The target is a type VI secretion protein from Vibrio, or possibly one domain of it: MEIRRLVSSISMALCSLGVTANPLSTQSDEQLFKNFALSSCIATYYKDSDVAKDAITAMQGYREFSELPLESFFEVSELLGTDDMSKYKSKNGNVIELAYCVDFSNSDGVNKLYIKAKSEL

The starting binder is an antibody Fv, made of a heavy and a light variable domain: VH: EVQLVQSGAEVKKPGSSVKVSCKASGYEFRHGGTSWVRQAPGQGLEWMGEIHLFYELAYYAQKFQGRVTITADESTSTAYMELSSLRSEDTAVYYCARKNAGNRTFAYWGQGTLVTVSS VL: NFMLTQPHSVSESPGKTVTISCTRSSGSIGSGGVQWYQQRPGSAPTTVIYRNTDRPSGVPDRFSGSIDSSSNSASLTISGLKTEDEADYYCQSVDLYTAIKVFGGGTKLTVL

The site is mostly helical. Target F36, M59, F73 and F74 offer a hydrophobic surface to the second heavy-chain loop, CDR-H2, while target T44, S77, L80 and G81 meet CDR-H1. Target E71, E75, E78 and E120 present an acidic surface to CDR-H3 and CDR-L3. Binder residues are labelled heavy or light, and numbering runs sequentially along each chain. All structures and binding outcomes here are computational estimates, and none has been measured. Each variant is made from the best design so far, the incumbent, and compared with it.

Heavy F54Y with heavy R104Q appears to compromise predicted binding. The phenylalanine in CDR-H2 rests against target S40, A43, M59 and S77, whereas tyrosine leaves these to touch and hydrogen-bond with T44. In CDR-H3, glutamine still reaches target E75 but cannot replace the arginine's salt bridges to E75 and E120. Heavy H31 also loses its hydrogen bond to target T44. Lost packing, lost charge or both could be responsible.

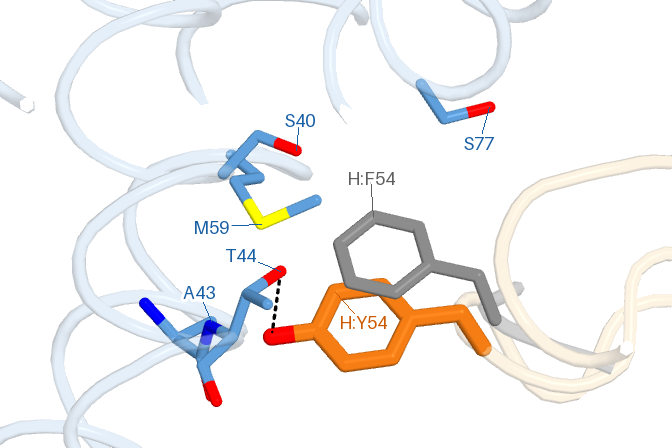
Heavy F54Y beside target S40, A43, T44, M59 and S77, with the old side chain gray, the new one orange and target residues blue. Only one of the repeated predictions is pictured each time, with dashes for its possible hydrogen bonds; the discussion ignores those that don't recur across predictions.

The light G32D variant is predicted to bind less tightly than the incumbent. This CDR-L1 glycine only grazes target E120, and aspartate finds no lasting partner. The contacts explain little, although a new negative charge near a glutamate may be repelled.

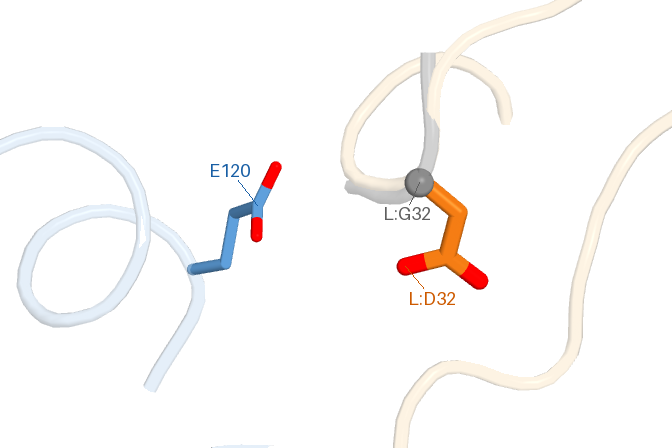
Light G32D with target E120.

The modelled complex bearing light L96I and light A99F is likely far looser than the incumbent's. In CDR-L3, the leucine lies against target P69, E71 and E120, with backbone hydrogen bonds to L70 and E71, and the alanine fits against target L70 and F74. The variant cannot be placed reliably, so its contacts are unknown. A phenyl ring may overfill the space of a methyl group, but the mutations are not separated.

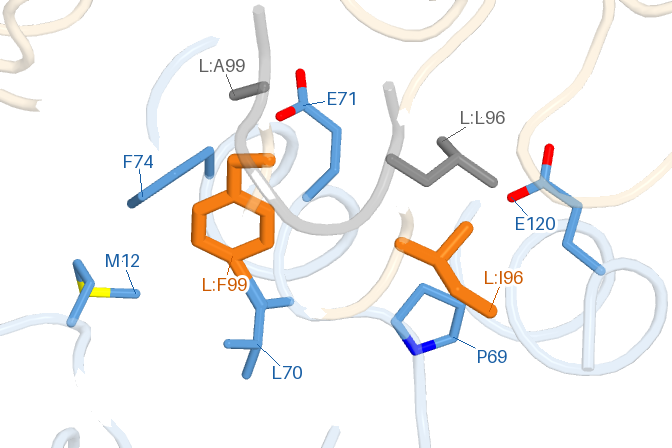
Light L96I and A99F with target P69, L70, E71, F74 and E120.

Heavy H31N probably makes little difference to computed binding. The CDR-H1 histidine hydrogen-bonds to target T44 and touches T44, S77, L80 and G81, while its backbone bonds to S77 and E78. Asparagine keeps only the backbone bond to target S77. The contacts do not explain why so much can be shed so cheaply, and the histidine stays.

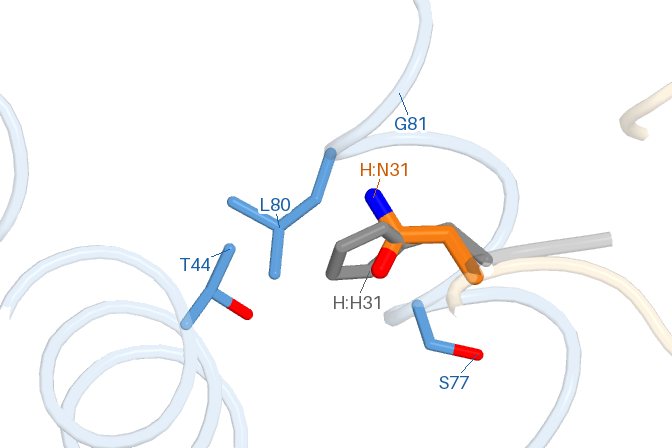
Heavy H31N with target T44, S77, L80 and G81.

Heavy H31Y together with heavy R104N is expected to weaken the complex greatly. Tyrosine preserves both backbone bonds and touches target T44 and G81, but gives up the hydrogen bond to T44 and the packing against S77 and L80. Asparagine offers a hydrogen bond to target E75 in place of the arginine's salt bridges. As with heavy R104Q, a positive charge leaves an acidic surface, a plausible cost that neither pair isolates.

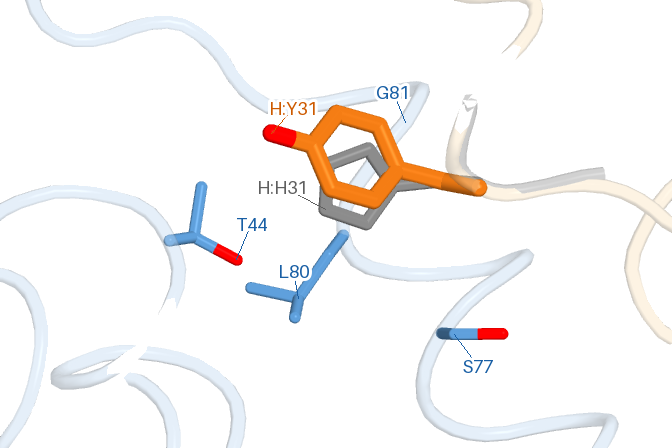
Heavy H31Y with target T44, S77, L80 and G81.

In the predictions, heavy Y55D appears to compromise binding severely. This CDR-H2 tyrosine sits among target F36, M59, F74 and S77 and hydrogen-bonds to the backbone of F73. No dependable arrangement emerges for the aspartate variant. The likely reason is that it removes a broad ring and asks a largely nonpolar surface to accept a carboxylate, which is costly to take out of water.

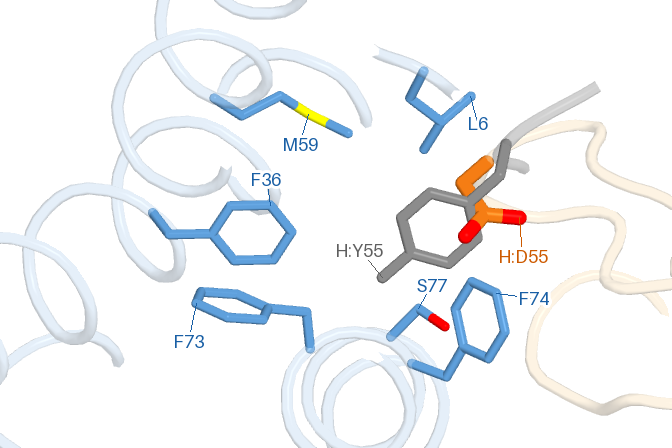
Heavy Y55D, laid onto the incumbent's pose, with target F36, M59, F73, F74 and S77.

The variant with heavy Y27N and heavy H31W is computed to bind far less tightly than the incumbent. Neither residue at heavy 27 holds a steady contact with the target. Tryptophan retains much of the histidine's role, losing target L80 and the backbone bond to E78, while heavy G102 gains a bond to target E78. These modest shifts do not account for the large drop. The bulky indole may strain CDR-H1, or heavy Y27 may support the loop from within.

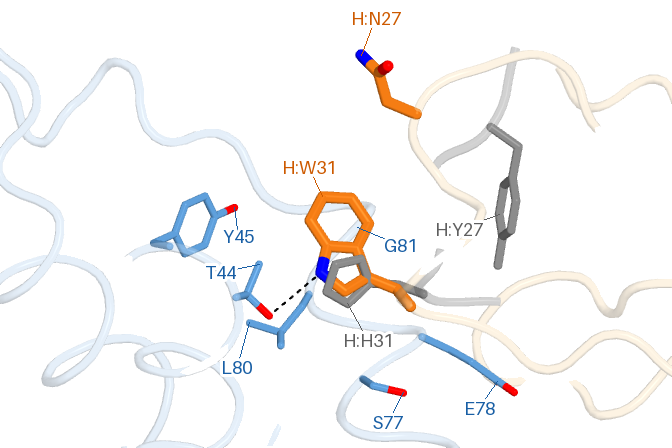
Heavy H31W and Y27N with target T44, Y45, S77, E78, L80 and G81.

The predicted complex bearing heavy G32S is likely about as tight as the incumbent's. Glycine brushes target E78, and serine makes no persistent contact. Neighbouring heavy H31 loses its backbone bond to target E78, while light Y97 gains contact with target L121. These changes may offset each other, and the serine is not kept.

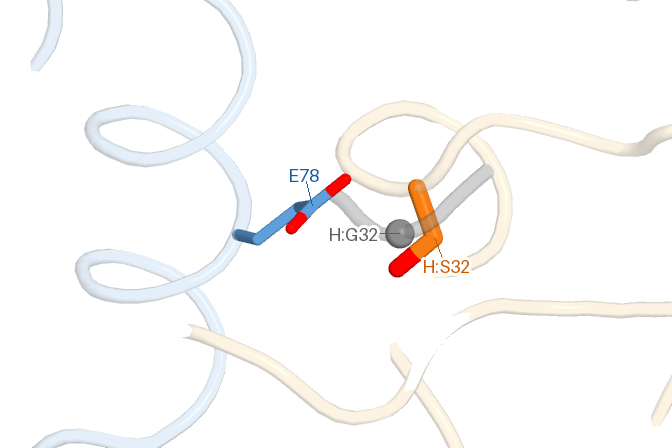
Heavy G32S with target E78.

Heavy Y55F probably improves binding, as modelled. Removing the hydroxyl ends the hydrogen bond to the backbone of target F73. The ring now packs against F73 itself and keeps F36, F74 and S77, with less consistent contact to M59. Heavy R30 also no longer lies close to the like charge of target K47. Read alongside heavy Y55D, this suggests that the pocket prefers a nonpolar ring: a buried hydrogen bond does not always repay the water stripped from its hydroxyl. This variant becomes the incumbent.

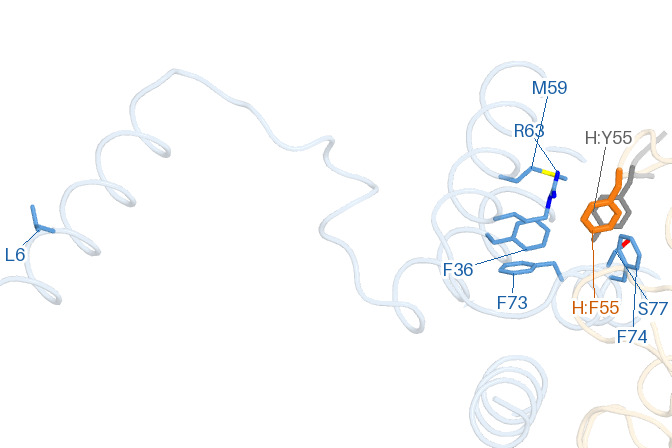
Heavy Y55F with target F36, M59, R63, F73, F74 and S77.

Heavy K99H with light T98S is expected to weaken the complex sharply. The CDR-H3 lysine forms salt bridges with target E71 and E78, whereas histidine, shorter and mostly uncharged, scarcely reaches E78. The light-chain threonine has only a glancing contact with target L70, which serine lacks. Hydrogen bonds from heavy H31 and light Y97 to the target backbone also disappear. The lost salt bridges are the likelier cause, though this remains an inference.

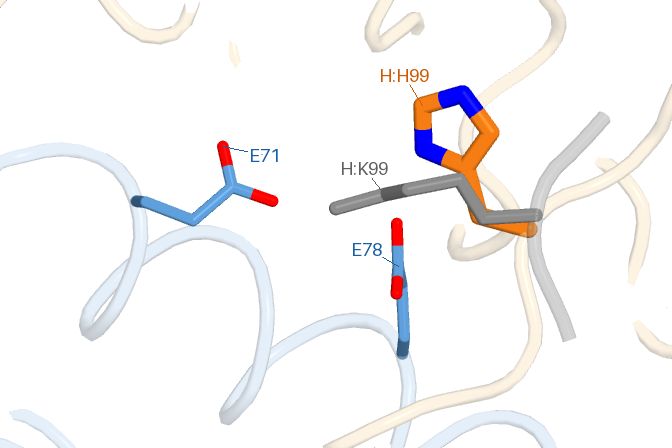
Heavy K99H with target E71 and E78.

Light Y97M appears to be neutral for predicted binding. The CDR-L3 tyrosine touches target P69 and hydrogen-bonds to the backbone of E67, while methionine lies along L68 and P69. Heavy G102 also loses its bond to target K116. Added nonpolar contact may balance the missing bonds, and the incumbent stands.

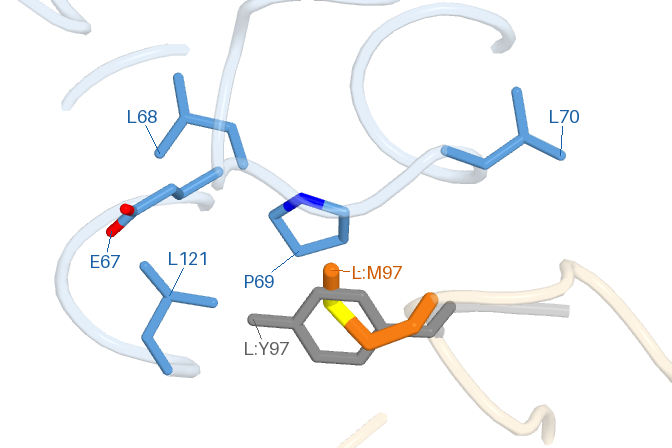
Light Y97M with target E67, L68, P69, L70 and L121.

The variant carrying heavy E28S and heavy F54L is predicted to bind more tightly than the incumbent. Serine touches target G81 just as glutamate does. Leucine keeps target M59 and trades S40 and S77 for A43, and nearby heavy E56 comes against target I56. The gain comes despite lost backbone bonds to target E78 and K116 and less contact from heavy A101. Leucine may suit the nonpolar alanine and methionine better, or removing a negative charge may help near an acidic site. Both mutations are carried forward.

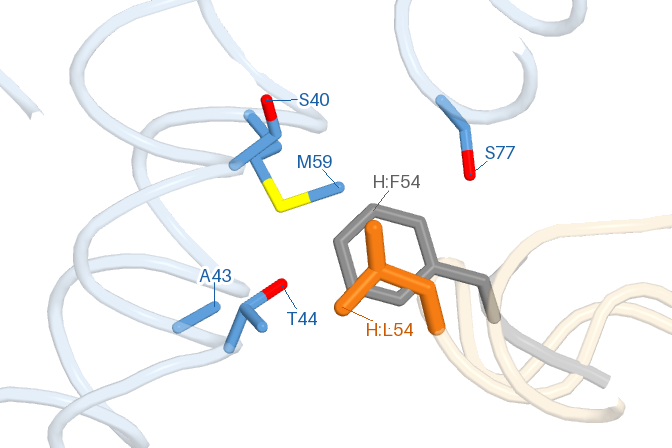
Heavy F54L with target S40, A43, T44, M59 and S77.

With heavy L54F and heavy A101R, the modelled complex is likely much looser than the incumbent's. Phenylalanine returns to target S40, M59 and S77, and heavy E56 loses target I56. In CDR-H3, where alanine hardly meets target E78, arginine lies across E78 and T82 but forms no salt bridge. The reversion may explain part of the loss, and a large, unpaired charge may add to it. Being near a glutamate does not guarantee an ion pair.

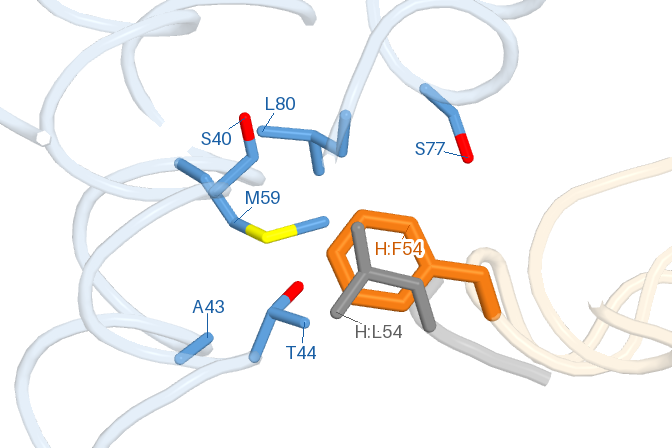
Heavy L54F with target S40, A43, T44, M59, S77 and L80.

Light Y97F probably leaves computed binding about the same. In this incumbent the tyrosine rests on target L68, P69 and L121, and phenylalanine does likewise, so the hydroxyl seems dispensable. Heavy H31 regains its backbone bond to target E78 without evident benefit, and the mutation is not adopted.

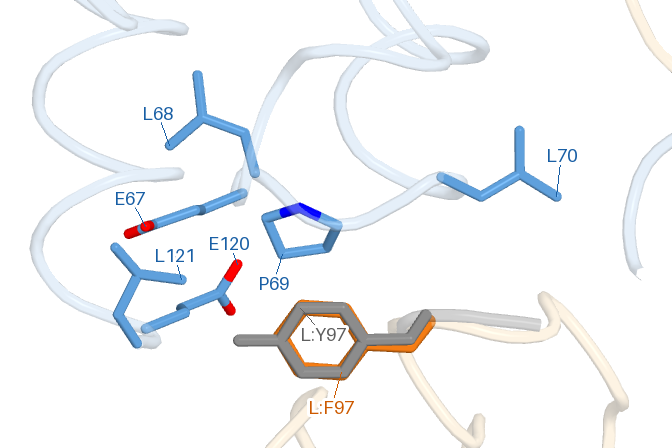
Light Y97F with target L68, P69, L70 and L121.

Heavy L54F combined with heavy F55P is expected to weaken the complex. Phenylalanine at heavy 54 keeps target A43 and M59, adding S40 and a backbone bond to S77, while heavy H31 loses its own bond to that serine. Proline holds target F36, M59 and F74 but lacks the aromatic ring's reach to R63, F73 and S77. Heavy E56 again parts from target I56. A less completely filled pocket and proline's constraint on the loop may both contribute, as may the reversion.

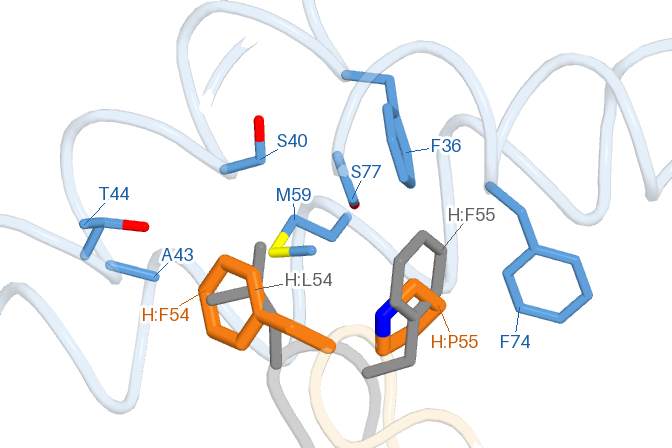
Heavy F55P and L54F with target F36, S40, A43, M59, F74 and S77.

Heavy E50A with light L96V appears to be neutral in the predictions. The CDR-H2 glutamate only skims target F74, so alanine has little contact to lose. Valine gives up the leucine's packing against target E71 but keeps P69, E120 and the backbone bonds to L70 and E71. Light A99 now touches target E71, and light G32 bonds to target E120, perhaps compensating. The incumbent is retained.

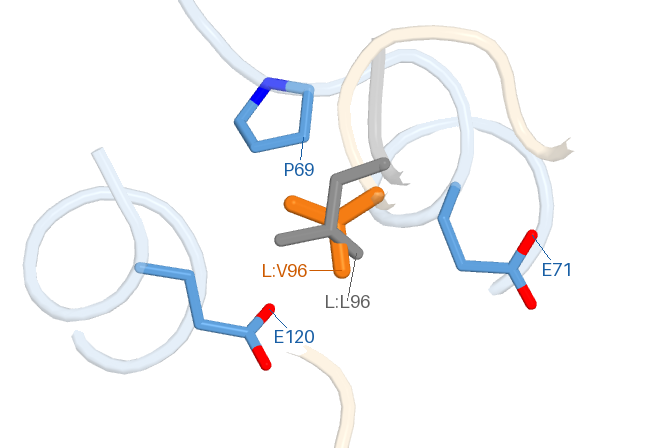
Light L96V with target P69, E71 and E120.

The variant with heavy G32F and light Y97K is computed to bind more tightly than the incumbent. Where glycine has no stable contact, phenylalanine extends from CDR-H1 onto target E78 and T82. Heavy H31 gains packing against target S77, while heavy S28 leaves target G81. Lysine abandons the tyrosine's contacts with target L68, P69 and L121 and just brushes L70. The new ring's packing is a plausible source of the gain, though a positive charge near the acidic surface could also help. Both mutations are kept.

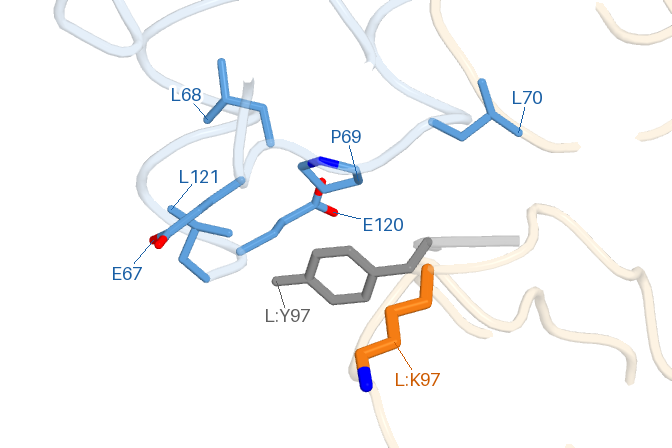
Light Y97K with target L68, P69, L70, E120 and L121.

This last variant is the best overall and is predicted to bind far better than the starting design. It carries heavy E28S, G32F, F54L and Y55F with light Y97K, and its interface is modelled with confidence.

Its sequence is: VH: EVQLVQSGAEVKKPGSSVKVSCKASGYSFRHFGTSWVRQAPGQGLEWMGEIHLLFELAYYAQKFQGRVTITADESTSTAYMELSSLRSEDTAVYYCARKNAGNRTFAYWGQGTLVTVSS VL: NFMLTQPHSVSESPGKTVTISCTRSSGSIGSGGVQWYQQRPGSAPTTVIYRNTDRPSGVPDRFSGSIDSSSNSASLTISGLKTEDEADYYCQSVDLKTAIKVFGGGTKLTVL

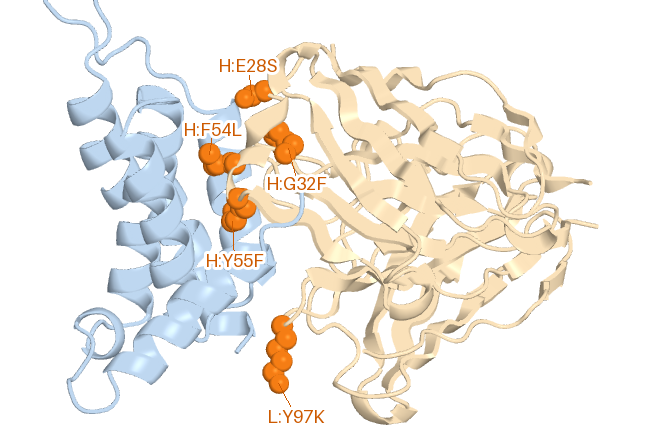
The whole final complex, with the target pale blue, the binder pale orange and side chains that differ from the start as orange spheres.

The predictions favor a binder that covers this target's hydrophobic surface with nonpolar CDR-H2 side chains. The clearest preference, seen in single mutations, is for phenylalanine at heavy 55, against target F36, F73 and F74. Leucine at heavy 54, against target A43 and M59, and phenylalanine at heavy 32, over target E78 and T82, are also favored, although each is tested only with a partner mutation. At heavy 31, histidine and asparagine both serve, and both bond through their backbone to target S77.

On the acidic surface, the favored designs keep long, positive side chains that form salt bridges: heavy K99 with target E71 and E78, heavy R104 with target E75 and E120, and light K101 with target E71. In CDR-L3, leucine or valine at light 96 preserves backbone pairing with the target, a small residue at light 99 fits beside target L70 and F74, and light 97 accepts varied side chains.

The predictions disfavor aspartate at heavy 55 or light 32. With less certainty, because the evidence comes from paired mutations, they also argue against removing the positive charges of CDR-H3, placing large aromatic rings at heavy 31 or light 99, and introducing proline at heavy 55 or arginine at heavy 101.